Nanobody variants against a cytidyltransferase-like protein

The target was a cytidyltransferase-like domain-containing protein from Chloroflexota.

Target sequence: MNNLKKLQINKINYLHYDIQLSLNNDITDYSKYLIFPGSFNPIHEGHLKLLKSGMYISDKKPAFEISFKNVDKPDLSLEEISKRINQFKTINELLVTNEATFLGKSILFKGADFLIGGDTLIRLFANKYYNSEMNSNKIIDQFIQLKNFGTKFIVGGRTVDDKFVTVDNVFIPEQIKEMFIGIPRKMFESGISSNKIRSKMKKD

Starting nanobody, numbered sequentially along the chain: QVQLQESGGGLVQAGGSLRLSCAASGSDISTHNAGWYRQAPGKQREFVAISTRLRNLYAGSVKGRFTISRDNAKNTVYLQMNSLEPEDTAVYYCNVEKGGDEYWGQGTQVTVSA

A model of the two together, with the target as the first chain:
Amino acid sequence: MNNLKKLQINKINYLHYDIQLSLNNDITDYSKYLIFPGSFNPIHEGHLKLLKSGMYISDKKPAFEISFKNVDKPDLSLEEISKRINQFKTINELLVTNEATFLGKSILFKGADFLIGGDTLIRLFANKYYNSEMNSNKIIDQFIQLKNFGTKFIVGGRTVDDKFVTVDNVFIPEQIKEMFIGIPRKMFESGISSNKIRSKMKKD
Amino acid sequence: QVQLQESGGGLVQAGGSLRLSCAASGSDISTHNAGWYRQAPGKQREFVAISTRLRNLYAGSVKGRFTISRDNAKNTVYLQMNSLEPEDTAVYYCNVEKGGDEYWGQGTQVTVSA
Repeated sequence: MNNLKKLQINKINYLHYDIQLSLNNDITDYSKYLIFPGSFNPIHEGHLKLLKSGMYISDKKPAFEISFKNVDKPDLSLEEISKRINQFKTINELLVTNEATFLGKSILFKGADFLIGGDTLIRLFANKYYNSEMNSNKIIDQFIQLKNFGTKFIVGGRTVDDKFVTVDNVFIPEQIKEMFIGIPRKMFESGISSNKIRSKMKKD
Repeated sequence: QVQLQESGGGLVQAGGSLRLSCAASGSDISTHNAGWYRQAPGKQREFVAISTRLRNLYAGSVKGRFTISRDNAKNTVYLQMNSLEPEDTAVYYCNVEKGGDEYWGQGTQVTVSA
């Protein structure tokens, strides 16, 4: 039985691939890791830029993460997850899990921080039409547990209509707000921000 | 709505020290990214240092000589500049990121003589 099948049926808890897609069984401490969960279907330049920016601000070792399980979607097949894994050869270390939630991933990779995009931040907290009191309390409770682990979320924003959307202008419940840290916009979205900065400085 | 006032610039001999201050008003900046950039005559503005909630970051050319810090009670960001060199001569600008916007001060001149 191959290792991906063992993971799919929960005989093992995760797989850690090095940059050559060889299994790395030597890692036991993830406190120096910055984990970037995503679908990566396919991986693209935006993902790589976000990873580089997150590495710089956190000074942690990066790993991408993909999971068989996705919220509100069918589980990935062995064929589908194998296809996505192959994208990462010579790109970066990769974690493969059977966990859908940040809490579940944090239990596997204790001490690690997470890297997320602004769209993930919005999905977590800005869905006002489905924000029932019970669902909000469950989300907050999960993040309170992550806060107690010392987990940080490093957030790459994006410019939409000349406004940089990040931790500063997405609603985040006060109890957990401090665990979300915005990447400085010049380190992540320098093109648009730099043009605006240069325009202002020319007048001076 | 953040207003930034830099101070502490001036003329100093090489090897000397200066401390720049950036006092913020109109809003609390204690949890926001805040930092310093500089622009020498005829050059593009360049990154110097930035304070984030996670850690402080420095340009390679100033690492070990400059230290960024905060006094949250005074809503102020500082840049301690030691072992100054003539190449550090520039207008130094404070920058704060808040509410999806960037805020800049007017700048303070630092001149380092040989």

All structures and outcomes here come from computation, and no affinity was measured.

1. The Thr52→Asn variant's affinity was estimated to be far lower than that of the starting design, the first incumbent. In CDR2, Thr52 had rested against target Ile57 and Pro184. Asparagine trades threonine's methyl-bearing branch for a polar amide, but the variant had no reliable modelled pose to show why that mattered in this background.

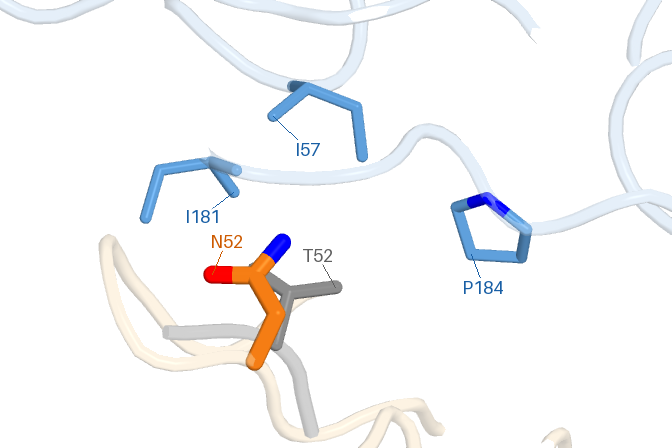
Thr52→Asn beside target Ile57, Ile181 and Pro184, with the old side chain gray, the new one orange and target residues blue. Here and below, any dashes link polar atoms that lie close in one sampled model; the text counts only contacts that most of the models share.

2. Carrying Leu57→Phe, the binder was predicted to bind far worse than the incumbent. Its CDR2 Leu57 had lain against a hydrophobic patch formed by the target's helical Tyr56, Ile57 and Met187. No convincing complex emerged, perhaps because the rigid ring was the wrong shape for that patch.

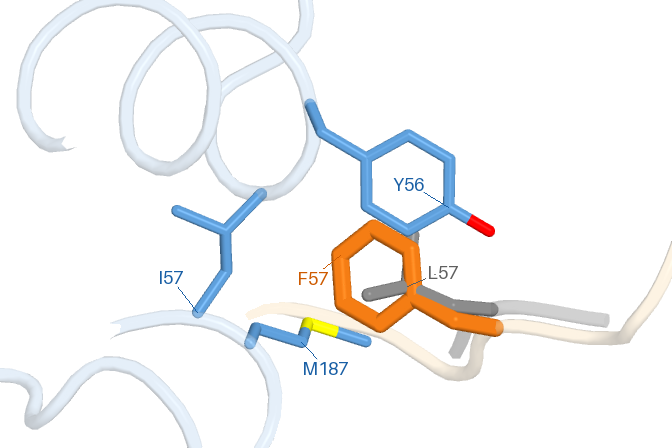
Leu57→Phe with target Tyr56, Ile57 and Met187.

3. With Arg55→Lys and Asp101→Gly in place, predicted binding was stronger than for the incumbent. In CDR2, Arg55 had hydrogen-bonded to the backbone of target Tyr56 and Ile57 and leaned on Asp59. Lys55 instead lay against Ile57 and formed a salt bridge with Asp59, while CDR3 position 101 only grazed target Arg185 before and after. Binder Thr52 lost touch with target Ile57, and framework Arg45 and Tyr93 with target Met201. The charge pair plausibly helped, although the swaps were not separated here. Both were carried forward.

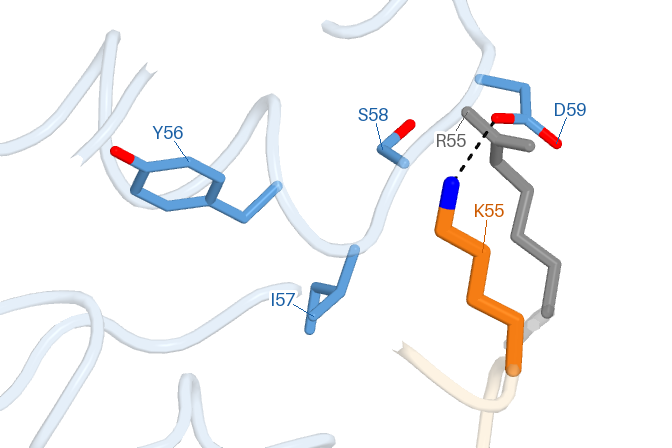
Arg55→Lys with target Tyr56, Ile57, Ser58 and Asp59.

4. Together, Leu57→Ala and Gly100→Gln were computed to reduce affinity sharply. Binder Leu57 had covered target Ile57 and Met187, and the backbone of CDR3 Gly100 had hydrogen-bonded to target Arg185. Alanine offers less hydrophobic surface, and glutamine allows less backbone freedom than glycine. Either could explain why no dependable pose was found.

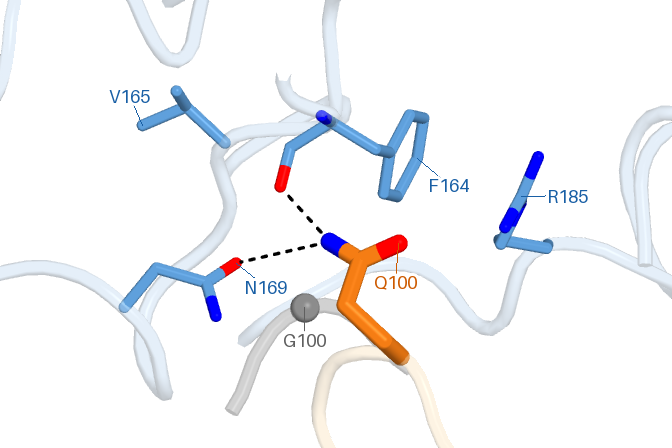
Gly100→Gln with target Phe164, Val165, Asn169 and Arg185.

5. The affinity of the Leu57→Phe, Gly101→Ala variant was estimated to fall far below the incumbent's. Binder Gly101 had only brushed target Arg185, whereas Leu57 had sat on target Ile57 and Met187. The model could not place this variant with confidence. Phenylalanine was the likelier cause, having failed alone in variant 2.

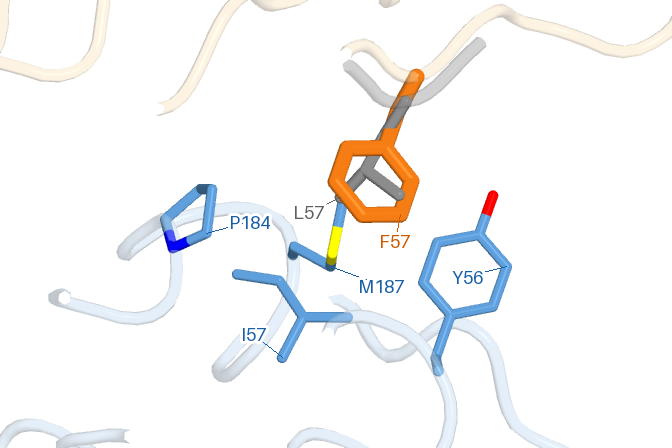
Leu57→Phe with target Tyr56, Ile57, Pro184 and Met187.

6. Carrying Arg53→Tyr, the binder was expected to bind much more weakly than the incumbent. In CDR2, Arg53 had hydrogen-bonded to the backbone of target Lys177 and Glu178 and rested on Glu178 and Ile181. Tyrosine lacks the charged, flexible donor group suited to backbone carbonyls, which may be why the predicted pose became uncertain.

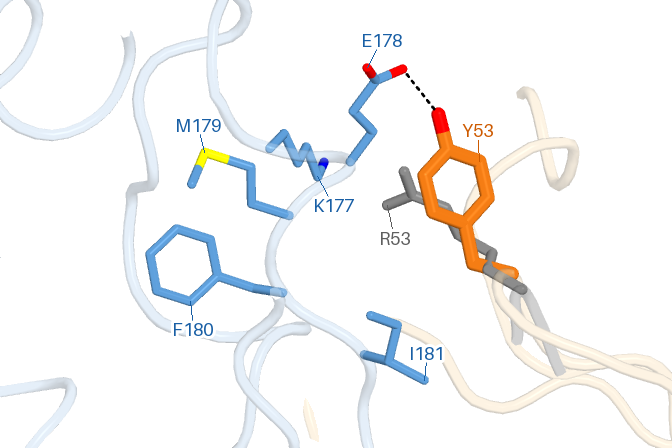
Arg53→Tyr with target Lys177, Glu178, Met179, Phe180 and Ile181.

7. With His32→Leu and Leu57→Ile in place, modelled binding was weaker than for the incumbent. In CDR1, His32 had touched and hydrogen-bonded to target Asp168, which the nonpolar leucine scarcely reached. The binder's new Ile57 kept contact with target Ile57 but lost Met187. New backbone hydrogen bonds, from binder Gly99 to target Asp168 and Asn169 and from Gly100 to Asp168, apparently did not compensate. Either swap could have been responsible.

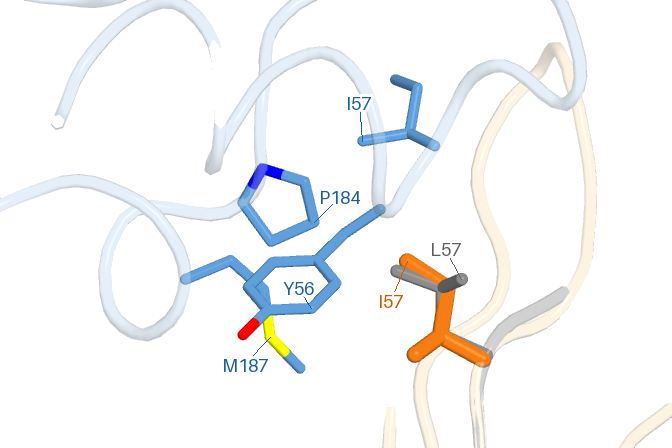
Leu57→Ile with target Tyr56, Ile57, Pro184 and Met187.

8. The pair Ile50→Leu and Glu102→Arg was predicted to be strongly affinity-reducing. In CDR2, Ile50 had pressed on target Pro184, while CDR3 Glu102 had lain along target Arg185 and formed a salt bridge with Lys186. No trustworthy pose remained. Placing a positive charge beside these basic residues was a plausible cause, though the altered branching at position 50 may also have mattered.

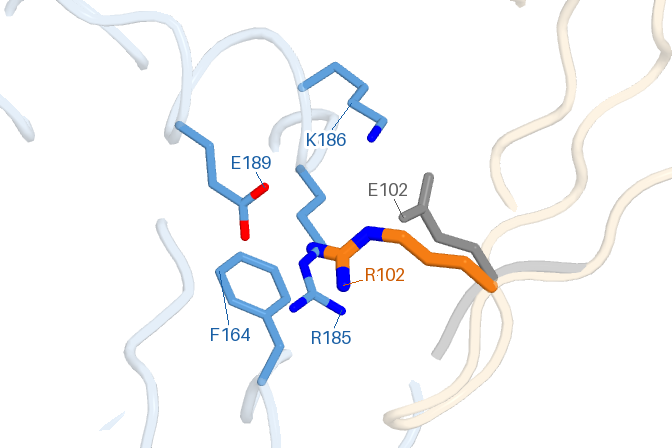
Glu102→Arg, overlaid on the earlier design's pose, with target Phe164, Arg185, Lys186 and Glu189.

9. The Lys55→Thr, Glu97→Thr variant's affinity was estimated to be far lower than the incumbent's. Binder Lys55 had paired with target Asp59. In CDR3, Glu97 had rested on target Pro184 and Arg185 and hydrogen-bonded to the Arg185 backbone. Short, neutral threonines probably could not replace these long, charged side chains, but the model gave no clear pose and the two effects could not be separated.

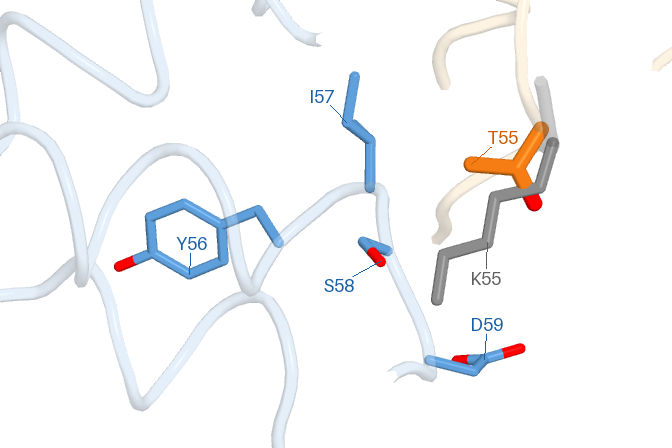
Lys55→Thr, overlaid on the earlier design's pose, with target Tyr56, Ile57, Ser58 and Asp59.

10. Carrying Lys55→Tyr, the binder was computed to bind far worse than the incumbent and had no settled pose. Lysine had offered a hydrocarbon stem to target Ile57 and a charged tip to Asp59. Tyrosine is bulkier and cannot form that salt bridge, and either difference may have counted.

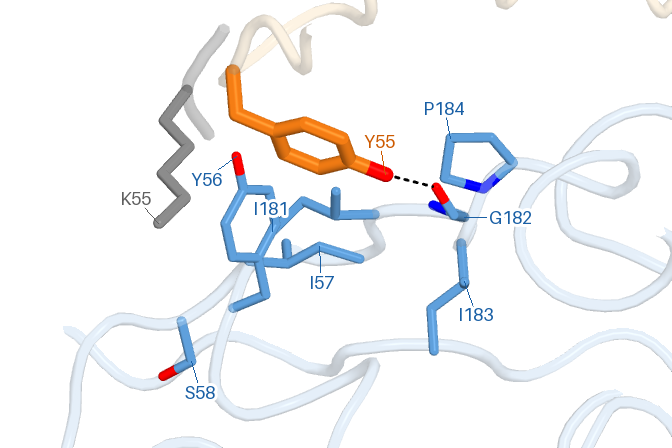
Lys55→Tyr with target Tyr56, Ile57, Ser58, Ile181, Gly182, Ile183 and Pro184.

11. With Thr31→Asn and Thr52→Asn in place, predicted binding was stronger than for the incumbent. CDR1 position 31 had no lasting target contact either way. Binder Thr52 had touched target Pro184, whereas Asn52 met Ile57 and hydrogen-bonded to the backbone of Gly182, in a strand. Binder Arg53 gained a hydrogen bond to the target's Phe180 backbone and Leu54 reached target Ile154, while framework Tyr37 left target Lys186. Since Thr52→Asn had failed in variant 1, its effect appeared to depend on Asn31, the swaps at 55 and 101, or both. Both asparagines were carried forward.

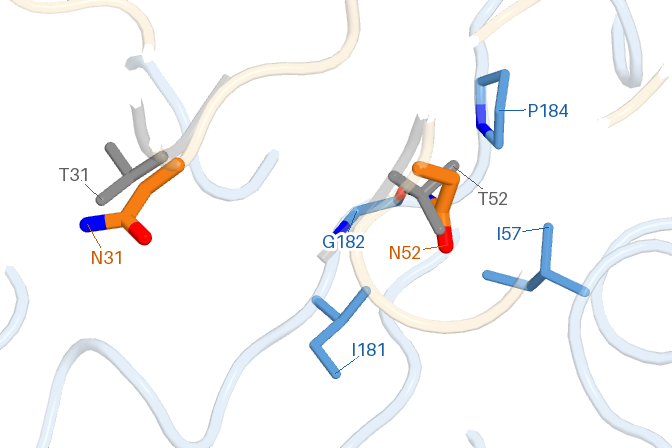
Thr52→Asn, from the variant with Thr31→Asn, with target Ile57, Ile181, Gly182 and Pro184.

12. Asn33→Gly was modelled as a strongly affinity-reducing swap. In CDR1, Asn33 had hydrogen-bonded to the target's Gly182 backbone and rested on Pro184. Glycine lost the bond and hardly touched the proline, and the binder shifted. Its Asn31 picked up hydrogen bonds to the backbone of target Lys177, Phe180 and Gly182. However, binder Asn52 left target Ile57, Arg53 lost its bond to Phe180, and Lys55 lost its salt bridge to Asp59. This suggested that Asn33 helped hold CDR2 in register.

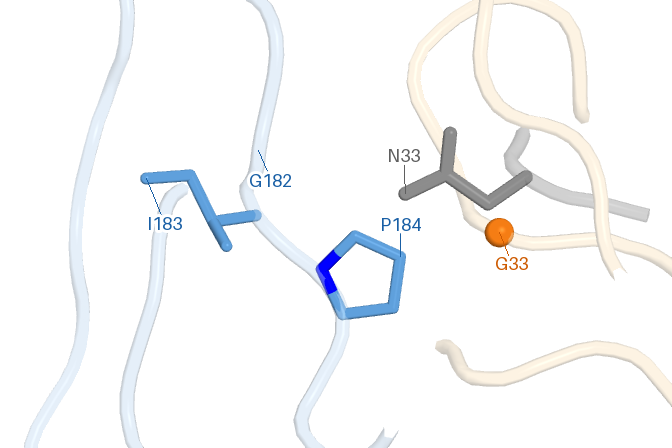
Asn33→Gly with target Gly182, Ile183 and Pro184.

13. The Lys55→Arg variant's affinity was estimated to be far below the incumbent's, with no credible pose. The swap kept the positive charge that had paired with target Asp59, so charge alone was apparently insufficient. Lysine's slimmer tip may have fitted better beside target Ile57, although the starting design had accommodated arginine through backbone hydrogen bonds.

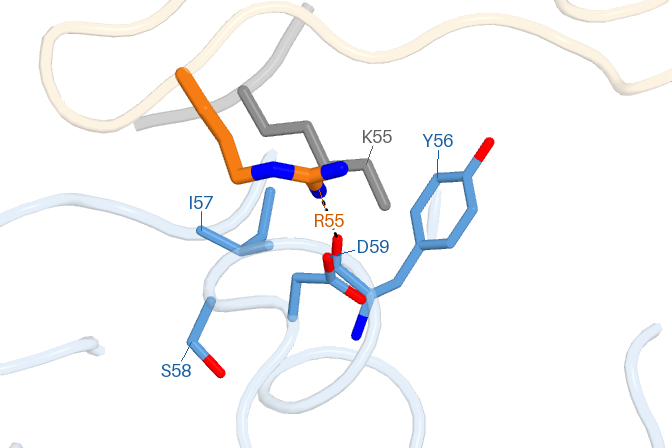
Lys55→Arg with target Tyr56, Ile57, Ser58 and Asp59.

14. Carrying Lys98→His, the binder was predicted to bind better than the incumbent. Both residues at this CDR3 position made only glancing contact with target Asp168, so the contacts did not explain the gain. His98 was carried forward.

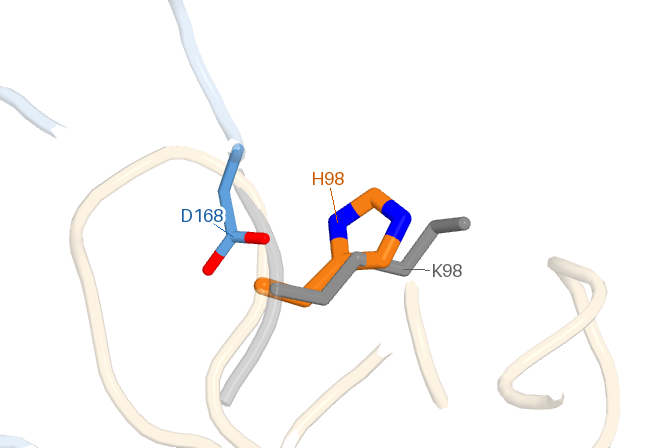
Lys98→His with target Asp168.

15. With Asn52→Tyr in place, binding was expected to be far weaker than for the incumbent. Binder Asn52 had fitted against target Ile57 while hydrogen-bonding to the Gly182 backbone. The variant could not be placed reliably, perhaps because a large ring did not fit where the smaller threonine and asparagine had.

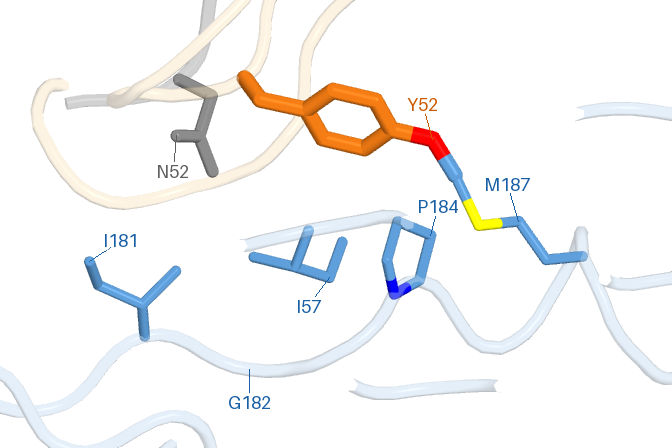
Asn52→Tyr with target Ile57, Ile181, Gly182, Pro184 and Met187.

16. Leu54→Ser was computed to reduce affinity greatly. In CDR2, Leu54 had covered the target's strand residues Lys152, Ile154 and Ile181. Small, polar serine would probably leave this largely nonpolar surface exposed, and no well-defined complex was obtained.

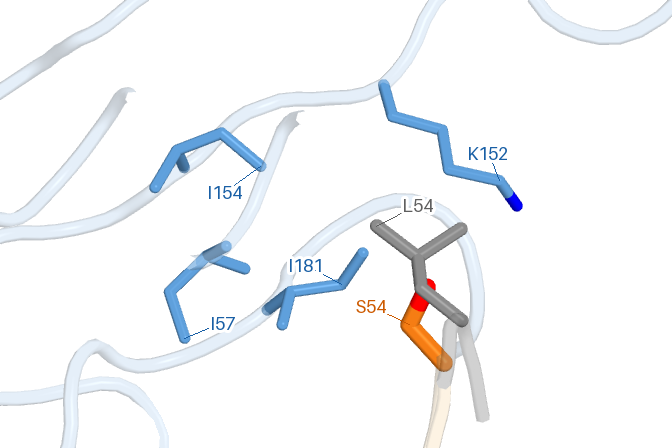
Leu54→Ser with target Ile57, Lys152, Ile154 and Ile181.

The best design overall was variant 14, carrying Thr31→Asn, Thr52→Asn, Arg55→Lys, Lys98→His and Asp101→Gly. It had a confidently modelled interface and was predicted to bind far better than the starting nanobody.

Final sequence: QVQLQESGGGLVQAGGSLRLSCAASGSDISNHNAGWYRQAPGKQREFVAISNRLKNLYAGSVKGRFTISRDNAKNTVYLQMNSLEPEDTAVYYCNVEHGGGEYWGQGTQVTVSA

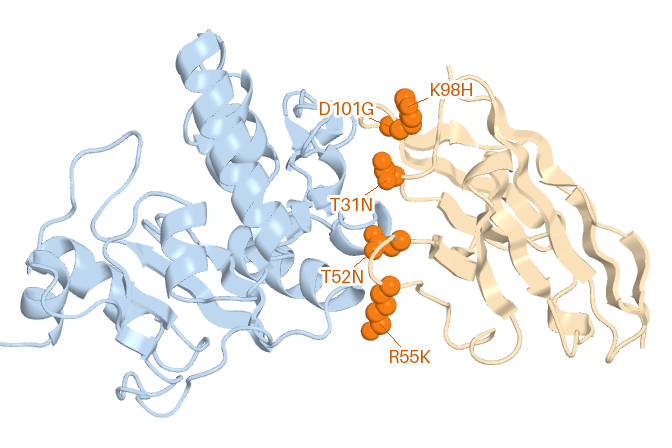
The final complex, with the target pale blue, the binder pale orange and side chains that differ from the start shown as orange spheres.

For this target, the predictions favored hydrogen-bond donors along the exposed backbone from Glu178 to Gly182, supplied by binder Arg53, Asn33 and, in the right background, Asn52. Around these they favored aliphatic side chains: binder Leu54 on target Ile154 and Ile181, Leu57 on target Tyr56, Ile57 and Met187, and Ile50 on target Pro184. Lysine was preferred at binder position 55, opposite target Asp59.

The favored design also kept His32 against target Asp168, and Glu97, Gly100 and Glu102 at target Arg185, although these and Ile50 were changed only in paired swaps. Its Glu97 lay near the like-charged target Asp168, a possible liability. Binder positions 31, 98 and 101 made little direct contact, so their preferences remained unexplained.

The predictions argued against aromatic rings at binder positions 52, 53, 55 and 57, against shrinking Asn33 or Leu54, and against restoring Arg55. Less certainly, they also disfavored a positive charge facing target Arg185 and Lys186.